A binder at this site on a HAD-IB family hydrolase from Paracoccaceae faces a chemically mixed surface. Helices present nonpolar side chains beside polar ones, and the adjoining loops add charged, aromatic and hydroxyl groups. Covering the nonpolar parts is generally favorable, but a polar group stripped of water needs a new partner. The binder here is a nanobody, and each design mutates the template, meaning the best design so far. All structures and effects on binding are computed, and however reasonable they look, none has been measured.

Target sequence: MPDIRPAPSLAVFDVDETLIECKSMFSFLEFAFREVAGDTGGAQAYRAALYELQTARETEPREVVNRLFYRNFSRWSLDQLAELSQEWFARSKARSFYVPEVLNRFRQHQAQGHETVLLSGSANFIVAPIADDLGATGILAIALKRLPDGTTDGQIEGIQTIGEGKAAALRNLIQARGPYVRTFGYGDHQSDLPFLAICDEAYCAHPADRPAPEWAEAIQSFPIHGQASTAGSITA

Starting nanobody: QVQLQESGGGLVQPGGSLRLSCAASGTNIRLIEMGWYRQAPGKERELVASIGSGGGTKYAESVEGRFTISRDNVKNTLYLQMNSLKPEDTAMYYCRDGFFDSWGQGTQVTVSS

Co-folded model of the target and the binder:
Amino acid sequence: MPDIRPAPSLAVFDVDETLIECKSMFSFLEFAFREVAGDTGGAQAYRAALYELQTARETEPREVVNRLFYRNFSRWSLDQLAELSQEWFARSKARSFYVPEVLNRFRQHQAQGHETVLLSGSANFIVAPIADDLGATGILAIALKRLPDGTTDGQIEGIQTIGEGKAAALRNLIQARGPYVRTFGYGDHQSDLPFLAICDEAYCAHPADRPAPEWAEAIQSFPIHGQASTAGSITA
Amino acid sequence: QVQLQESGGGLVQPGGSLRLSCAASGTNIRLIEMGWYRQAPGKERELVASIGSGGGTKYAESVEGRFTISRDNVKNTLYLQMNSLKPEDTAMYYCRDGFFDSWGQGTQVTVSS
Repeated sequence: MPDIRPAPSLAVFDVDETLIECKSMFSFLEFAFREVAGDTGGAQAYRAALYELQTARETEPREVVNRLFYRNFSRWSLDQLAELSQEWFARSKARSFYVPEVLNRFRQHQAQGHETVLLSGSANFIVAPIADDLGATGILAIALKRLPDGTTDGQIEGIQTIGEGKAAALRNLIQARGPYVRTFGYGDHQSDLPFLAICDEAYCAHPADRPAPEWAEAIQSFPIHGQASTAGSITA
Repeated sequence: QVQLQESGGGLVQPGGSLRLSCAASGTNIRLIEMGWYRQAPGKERELVASIGSGGGTKYAESVEGRFTISRDNVKNTLYLQMNSLKPEDTAMYYCRDGFFDSWGQGTQVTVSS
């Protein structure tokens, strides 16, 4: 007698401003700098880094600015960054961290036995505590090059998971672990459209007090109780 | 603001030992690369030893096996233990914070008969 079971379903979640309320890579960078130099010195270093990225964004595409962002971790131990990320997450979770509507949807997918994957332009070590807390099935995020002494030079290794890179990473996952009977995608930004277009059902998380953005016309609206846009947004 | 204050220099005979200290404030030395550099009169400043955020150490070839870099993360203080000192080790020794590229004012080490 053949064992006939339905193929699994997959839910893929963008992290920043979709599953969580902040931009994790920037929130973490500020935290790390404050751990090095205290509140005043760390805040000043963080503002200087933001200014350089904002300036670069005037002439460079998102992909270049995202690579430039990760150079801020040059000469850091990757093991220490992972430890700092655990502390960053613990402090972040003590506040309003998850977007409640998206978290509820994430839990619904888990209750149905769906695989749940976090997809992010943030580094693996930043996303890892979030994935562990949620019990996510997997992570598709940025890997930084590990040097022989255990530090990084901030180079991205492998797929840069932003824009088309998110779609490439998702296609690779589906090819390696599929087939899936149904795929669900959740994102909040036009740069998510490439990976959302792969999914059978695609959702745009957007503040309930605003209309769905025009770029999301062909995908489903997912209203959330959003905060006002974050000040100093660096949309790389 | 980062402040680095070196101490422990002095006059010592060849074969002797000294321990340099660098008390740091305004930076958490556990999380960053720290280093000892030295500059003899008429020469360029050169790396003597460094310790990375993960604890990995590097030494100039001329001091390897004789000098040991370490840190006390509770006291936020960097050390250089210098053994088997030679006249060639005579220099001003500087502590450096690799994150802000800050320097201390230096401490003089003089190795002379």

Nanobody residues are numbered sequentially, not by an antibody scheme. At the outset, CDR1 lies against the target's Glu35 and Val36 and also reaches Arg75 and Gln80. CDR2 meets the target's Ser77 and Gln80, and CDR3 its Phe33, Val36, Ala37 and Arg75. All mutations are in the nanobody.

## Design 1: position 28

With Asn28 to Ser in CDR1, the modelled interface deteriorates. Asn28 packs against the target's Val36, shares a backbone hydrogen bond with it, and bonds through its side chain to the backbone of Glu35. The variant cannot be placed reliably, but the shorter serine may lack the reach for these side-chain contacts.

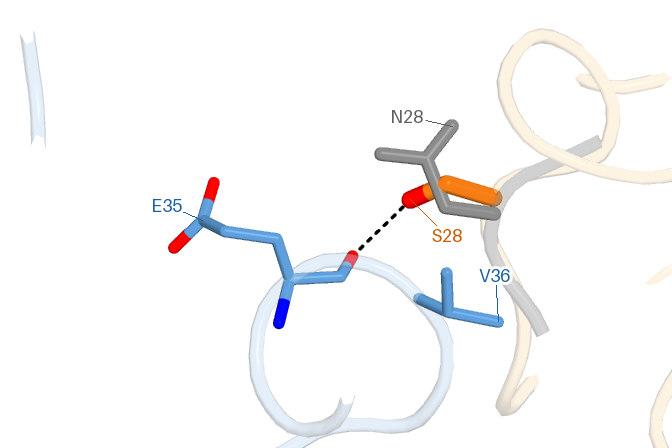
Asn28 to Ser beside Glu35 and Val36, with the old side chain gray, the new one orange and target residues blue. In every panel, a dashed line is a polar contact in that particular model; the description keeps to bonds found in a majority of the models.

## Design 2: position 53

Ser53 to Leu, in CDR2, is predicted to be severely damaging. The serine hydrogen bonds to the target's Ser77 backbone and, through both side chain and backbone, to Gln80. No dependable binding geometry emerges for leucine, which may be too bulky for this spot.

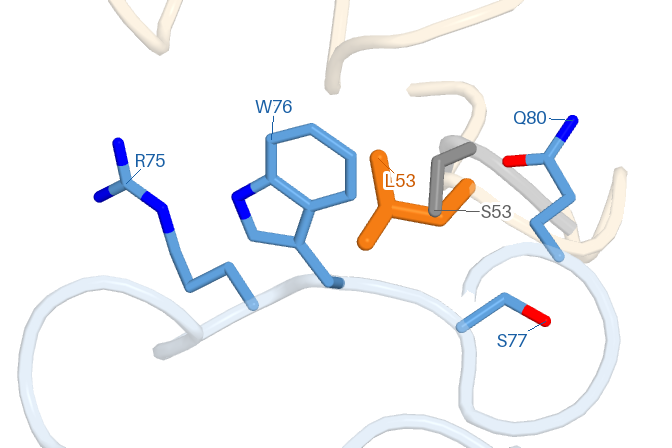
Ser53 to Leu, laid onto the earlier pose, near the target's Arg75, Trp76, Ser77 and Gln80.

## Design 3: positions 31 and 32

When Leu31 to Tyr is combined with Ile32 to Leu, computed binding goes down sharply. Both original CDR1 residues rest on the target's Val36, and Leu31 also meets Glu35. The variant's placement is uncertain, and either the larger ring or the shifted branch could disturb this packing.

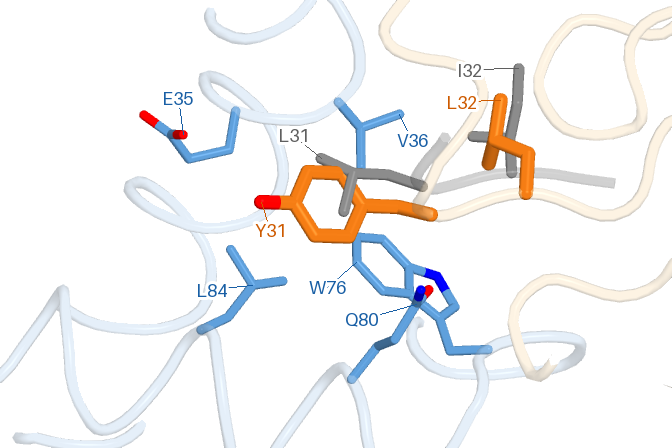
Leu31 to Tyr and Ile32 to Leu near the target's Glu35, Val36, Trp76, Gln80 and Leu84.

## Design 4: position 53

The Ser53 to Ile variant is predicted to bind far more weakly. Like leucine, isoleucine gives no trustworthy model of the complex. Since changing the branch point does not help, the space beside the target's Ser77 and Gln80 probably cannot take a long, branched side chain.

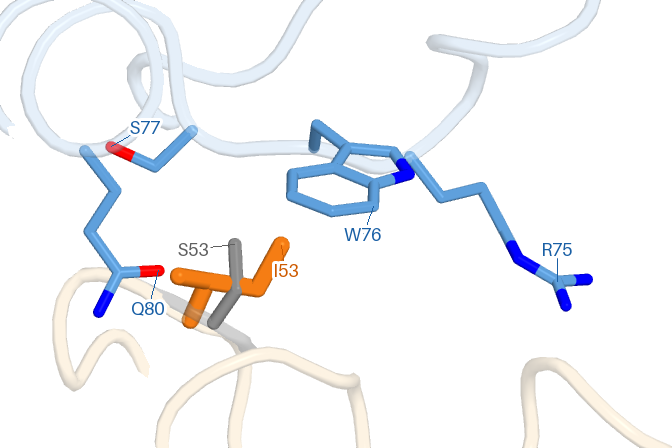
Ser53 to Ile, overlaid on the earlier pose, with the target's Arg75, Trp76, Ser77 and Gln80.

## Design 5: positions 98 and 100

Gly98 to Ala and Phe100 to Glu, both in CDR3, make the modelled interaction much weaker. In the template, the Gly98 backbone hydrogen bonds to the target's Arg75, and Phe100 covers Ala37. A carboxylate on that nonpolar surface is plausibly costly, but the variant's orientation is unresolved and the two mutations cannot be separated.

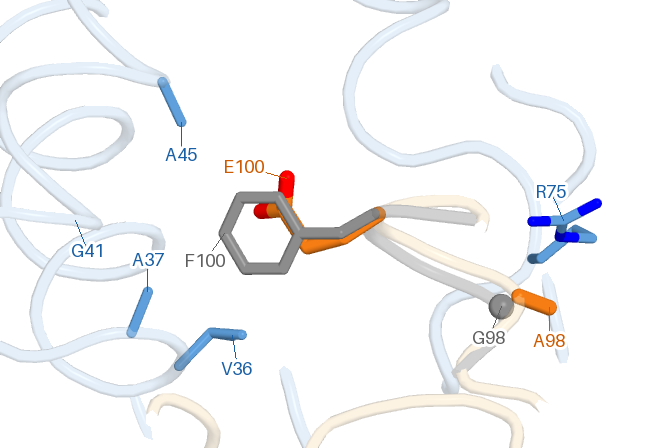
Gly98 to Ala and Phe100 to Glu, laid onto the earlier pose, near the target's Val36, Ala37, Gly41, Ala45 and Arg75.

## Design 6: positions 53 and 54

With Ser53 to Pro and Gly54 to Ala, the modelled interface improves. The serine's hydrogen bonds give way to proline packing against the target's Trp76, Ser77 and Thr151. Ala54 meets Gly150, whereas the glycine only grazed Ser77 and Gln80, and the nanobody's Leu31 gains contact with Gln80.

Those hydrogen bonds are thus dispensable in this context. A compact ring may fit where leucine and isoleucine do not, and both mutations could stiffen CDR2, though neither can be credited alone. Both enter the template.

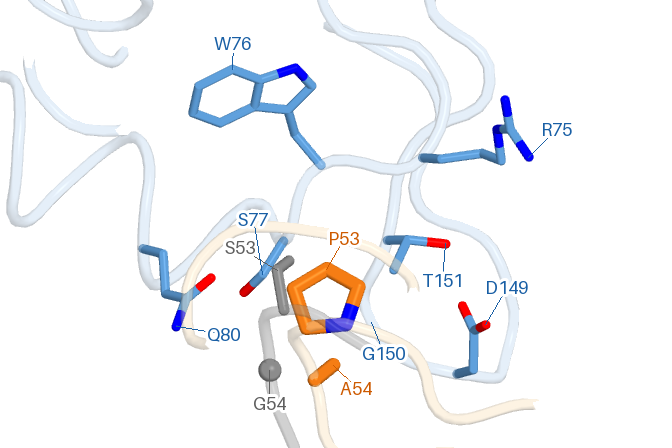
Ser53 to Pro and Gly54 to Ala with the target's Arg75, Trp76, Ser77, Gln80, Asp149, Gly150 and Thr151.

## Design 7: position 99

Computed binding falls steeply with Phe99 to Tyr. In the template, this CDR3 ring sits against the target's Phe33, Val36 and Ala45, a wholly nonpolar group. The variant has no reliable pose, but the added hydroxyl may crowd the site or be buried without a partner.

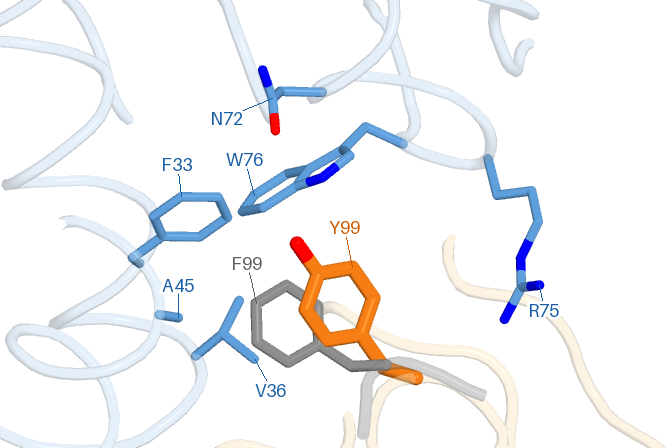
Phe99 to Tyr among the target's Phe33, Val36, Ala45, Asn72, Arg75 and Trp76.

## Design 8: position 99

Phe99 to Met is predicted to be highly damaging. Methionine is hydrophobic but flexible, and it yields no convincing arrangement against the target's Phe33, Val36 and Ala45. Together with tyrosine, it suggests that the patch needs both the flat shape and the nonpolar edge of a phenyl ring.

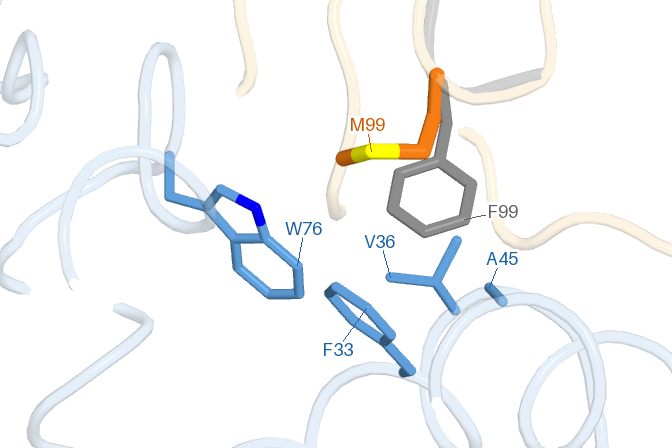
Phe99 to Met, overlaid on the earlier pose, beside the target's Phe33, Val36, Ala45 and Trp76.

## Design 9: position 32

After Ile32 to Phe, the modelled interaction gets far weaker. Isoleucine packs against the target's Val36, while the phenylalanine variant cannot be positioned with any certainty. Nonpolar character is preserved, so shape is the likelier difficulty.

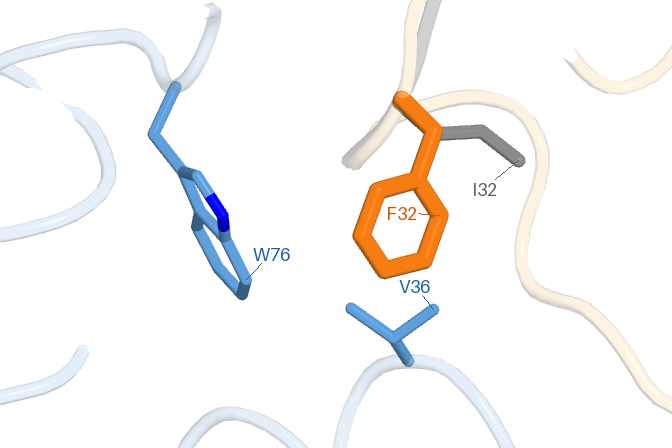
Ile32 to Phe, laid onto the earlier pose, near the target's Val36 and Trp76.

## Design 10: position 98

The Gly98 to Tyr variant is predicted to bind more tightly. The backbone hydrogen bond to the target's Arg75 is replaced by packing against the same residue. Aromatic rings pair well with arginine's flat, charged head and aliphatic stem, which may explain the gain. Tyr98 is carried forward.

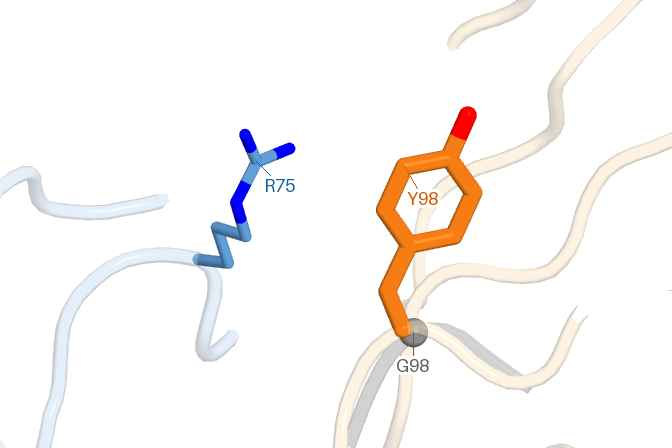
Gly98 to Tyr beside the target's Arg75.

## Design 11: position 27

Thr27 to Leu, in CDR1, is predicted to be advantageous. Both side chains only brush the target's Val36, so local contacts do not explain the result. The nanobody's Phe100 does gain packing against the target's Ala45, perhaps through a small shift in how the loops settle. Leu27 joins the template.

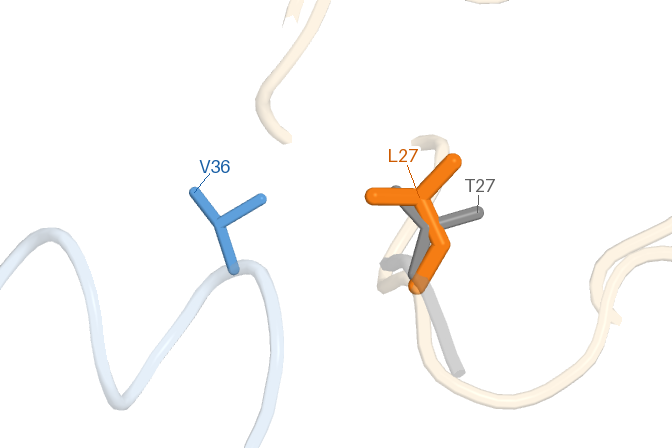
Thr27 to Leu near the target's Val36.

## Design 12: positions 27 and 32

With Leu27 to Ile and Ile32 to Leu, the modelled interface deteriorates markedly. Ile27 stays peripheral, skimming the target's Val36 and Ala37, and Leu32 packs against Val36 as isoleucine did. These nearly unchanged contacts do not account for the loss.

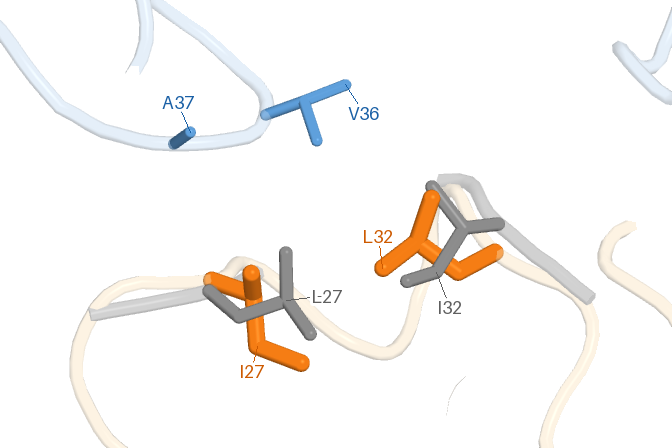
Leu27 to Ile and Ile32 to Leu beside the target's Val36 and Ala37.

## Design 13: positions 31 and 33

Leu31 to Tyr together with Glu33 to Asp lowers computed binding. Tyr31 keeps leucine's contacts with the target's Glu35, Val36 and Gln80 and adds Leu84, while Asp33 retains both packing and the salt bridge with Arg75. However, the nanobody's Ile32, Pro53 and Tyr98 lose their packing against Val36, Thr151 and Arg75, respectively. The local gain seems outweighed by loosening elsewhere.

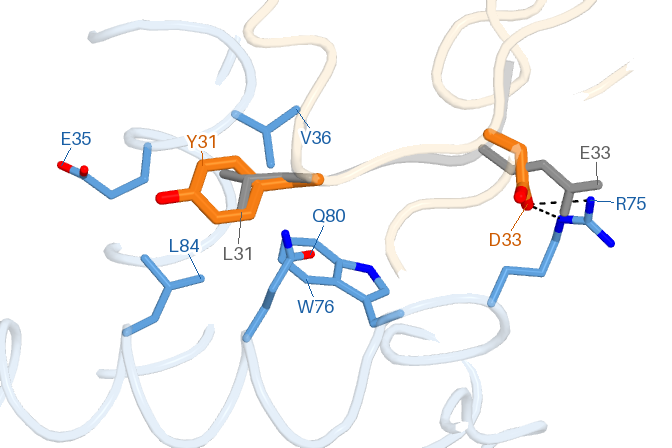
Leu31 to Tyr and Glu33 to Asp with the target's Glu35, Val36, Arg75, Trp76, Gln80 and Leu84.

## Design 14: position 33

Glu33 to Asp alone is predicted to weaken binding. The salt bridge with the target's Arg75 survives, but packing against that residue is lost, as are the contacts of Pro53 with Thr151 and Tyr98 with Arg75. The shorter acid probably holds the arginine in a geometry that suits its neighbors less well. This mutation could also account for the preceding result.

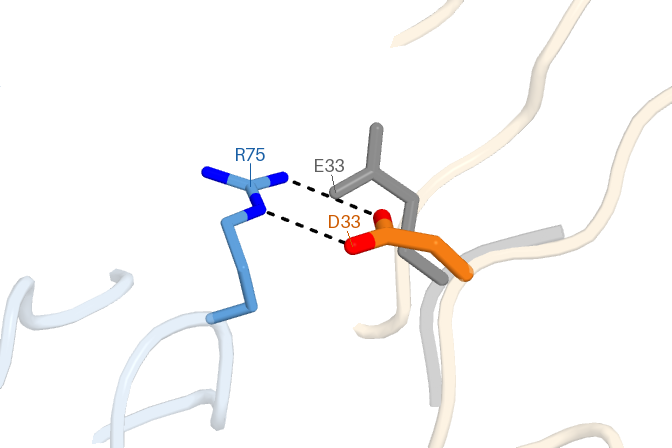
Glu33 to Asp facing the target's Arg75.

## Design 15: position 27

Leu27 to Ile is predicted to be tolerated, with essentially no change in binding. Isoleucine packs against the target's Val36, which leucine only brushes, but this brings no evident benefit, and the template keeps Leu27. By inference, the large loss in design 12 stems mainly from Ile32 to Leu, a mutation also present in design 3.

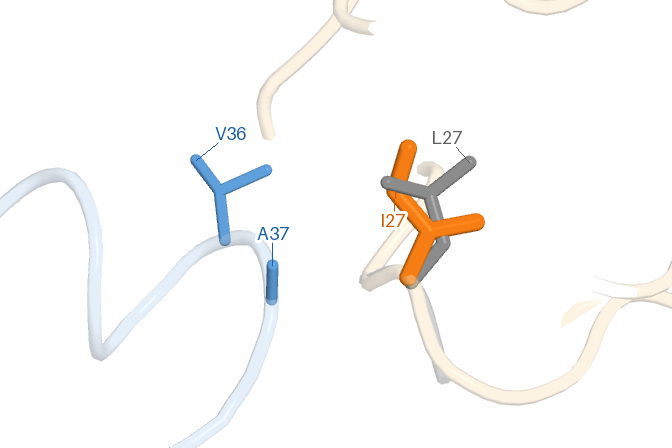
Leu27 to Ile near the target's Val36 and Ala37.

## Design 16: positions 54 and 98

Ala54 to Ser and Tyr98 to Glu make the modelled interaction much weaker. Ala54 is only in light contact with the target in this template, whereas Ser54 hydrogen bonds to Ser77. Glu98 trades tyrosine's packing against the target's Arg75 for a salt bridge and a backbone hydrogen bond. Meanwhile, the nanobody's Leu31 leaves Gln80, and its Phe99 exchanges Ala45 for Trp76.

The new polar bonds may not repay the costs of shedding water and losing packing, and Glu98 could repel the nanobody's Glu33 at the same arginine. Neither mutation is isolated.

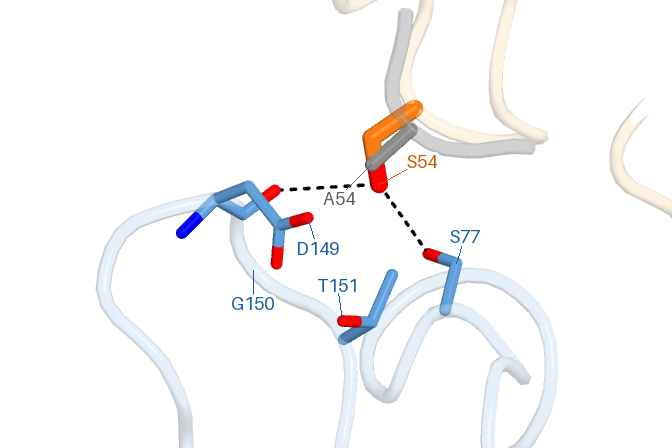
Ala54 to Ser near the target's Ser77, Asp149, Gly150 and Thr151.

## Design 17: positions 26 and 33

Computed binding goes down with Gly26 to Leu and Glu33 to Asp. Like glycine, Leu26 hardly reaches the target's Val36 and Ala37. Asp33 keeps its salt bridge and packing with Arg75, but Pro53 again loses Thr151 and Tyr98 loses Arg75, while Phe100 parts from Ala45. The pattern resembles Asp33 alone, with no sign that leucine compensates.

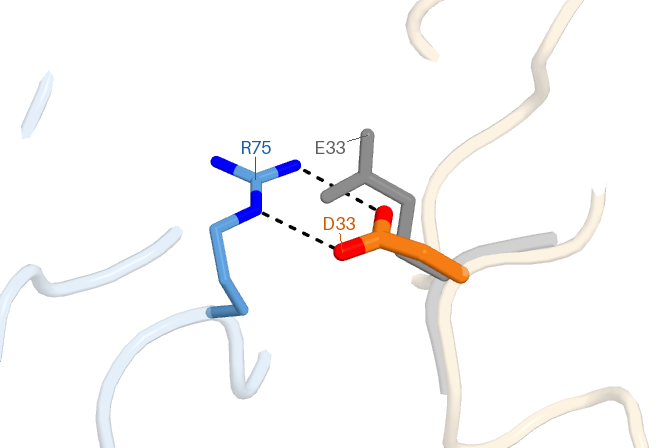
Glu33 to Asp beside the target's Arg75.

## What the target asks of a binder

The best design overall is design 11, which carries Thr27 to Leu, Ser53 to Pro, Gly54 to Ala and Gly98 to Tyr. It has a confidently modelled interface and is predicted to bind far more tightly than the starting nanobody.

Final nanobody: QVQLQESGGGLVQPGGSLRLSCAASGLNIRLIEMGWYRQAPGKERELVASIGPAGGTKYAESVEGRFTISRDNVKNTLYLQMNSLKPEDTAMYYCRDYFFDSWGQGTQVTVSS

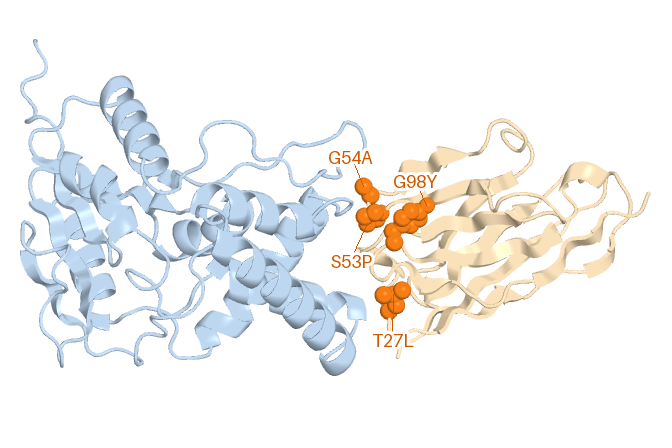
The final complex, with the target pale blue, the nanobody pale orange and side chains that differ from the start as orange spheres.

The predictions favor a closely fitted cover over the target's Val36 and its nonpolar neighbors, supplied by the nanobody's Asn28, Leu31, Ile32, Phe99 and Phe100. Shape appears especially important for Ile32 and Phe99, while position 27 accepts leucine or isoleucine. At the target's Arg75, they favor the full reach of Glu33 alongside an aromatic Tyr98. Against the target's Trp76, Ser77 and Thr151, they favor compact Pro53, paired with Ala54. The backbone of the nanobody's Arg30 retains a hydrogen bond to the target's Gln80.

The same predictions argue against shortening Asn28 or Glu33, placing long branched side chains at position 53, and reshaping Ile32 or Phe99 even conservatively. Acids at positions 98 and 100 are also suspect, although each appears only alongside another mutation. On this surface, an added hydrogen bond or salt bridge is not expected to help if it disturbs the surrounding packing.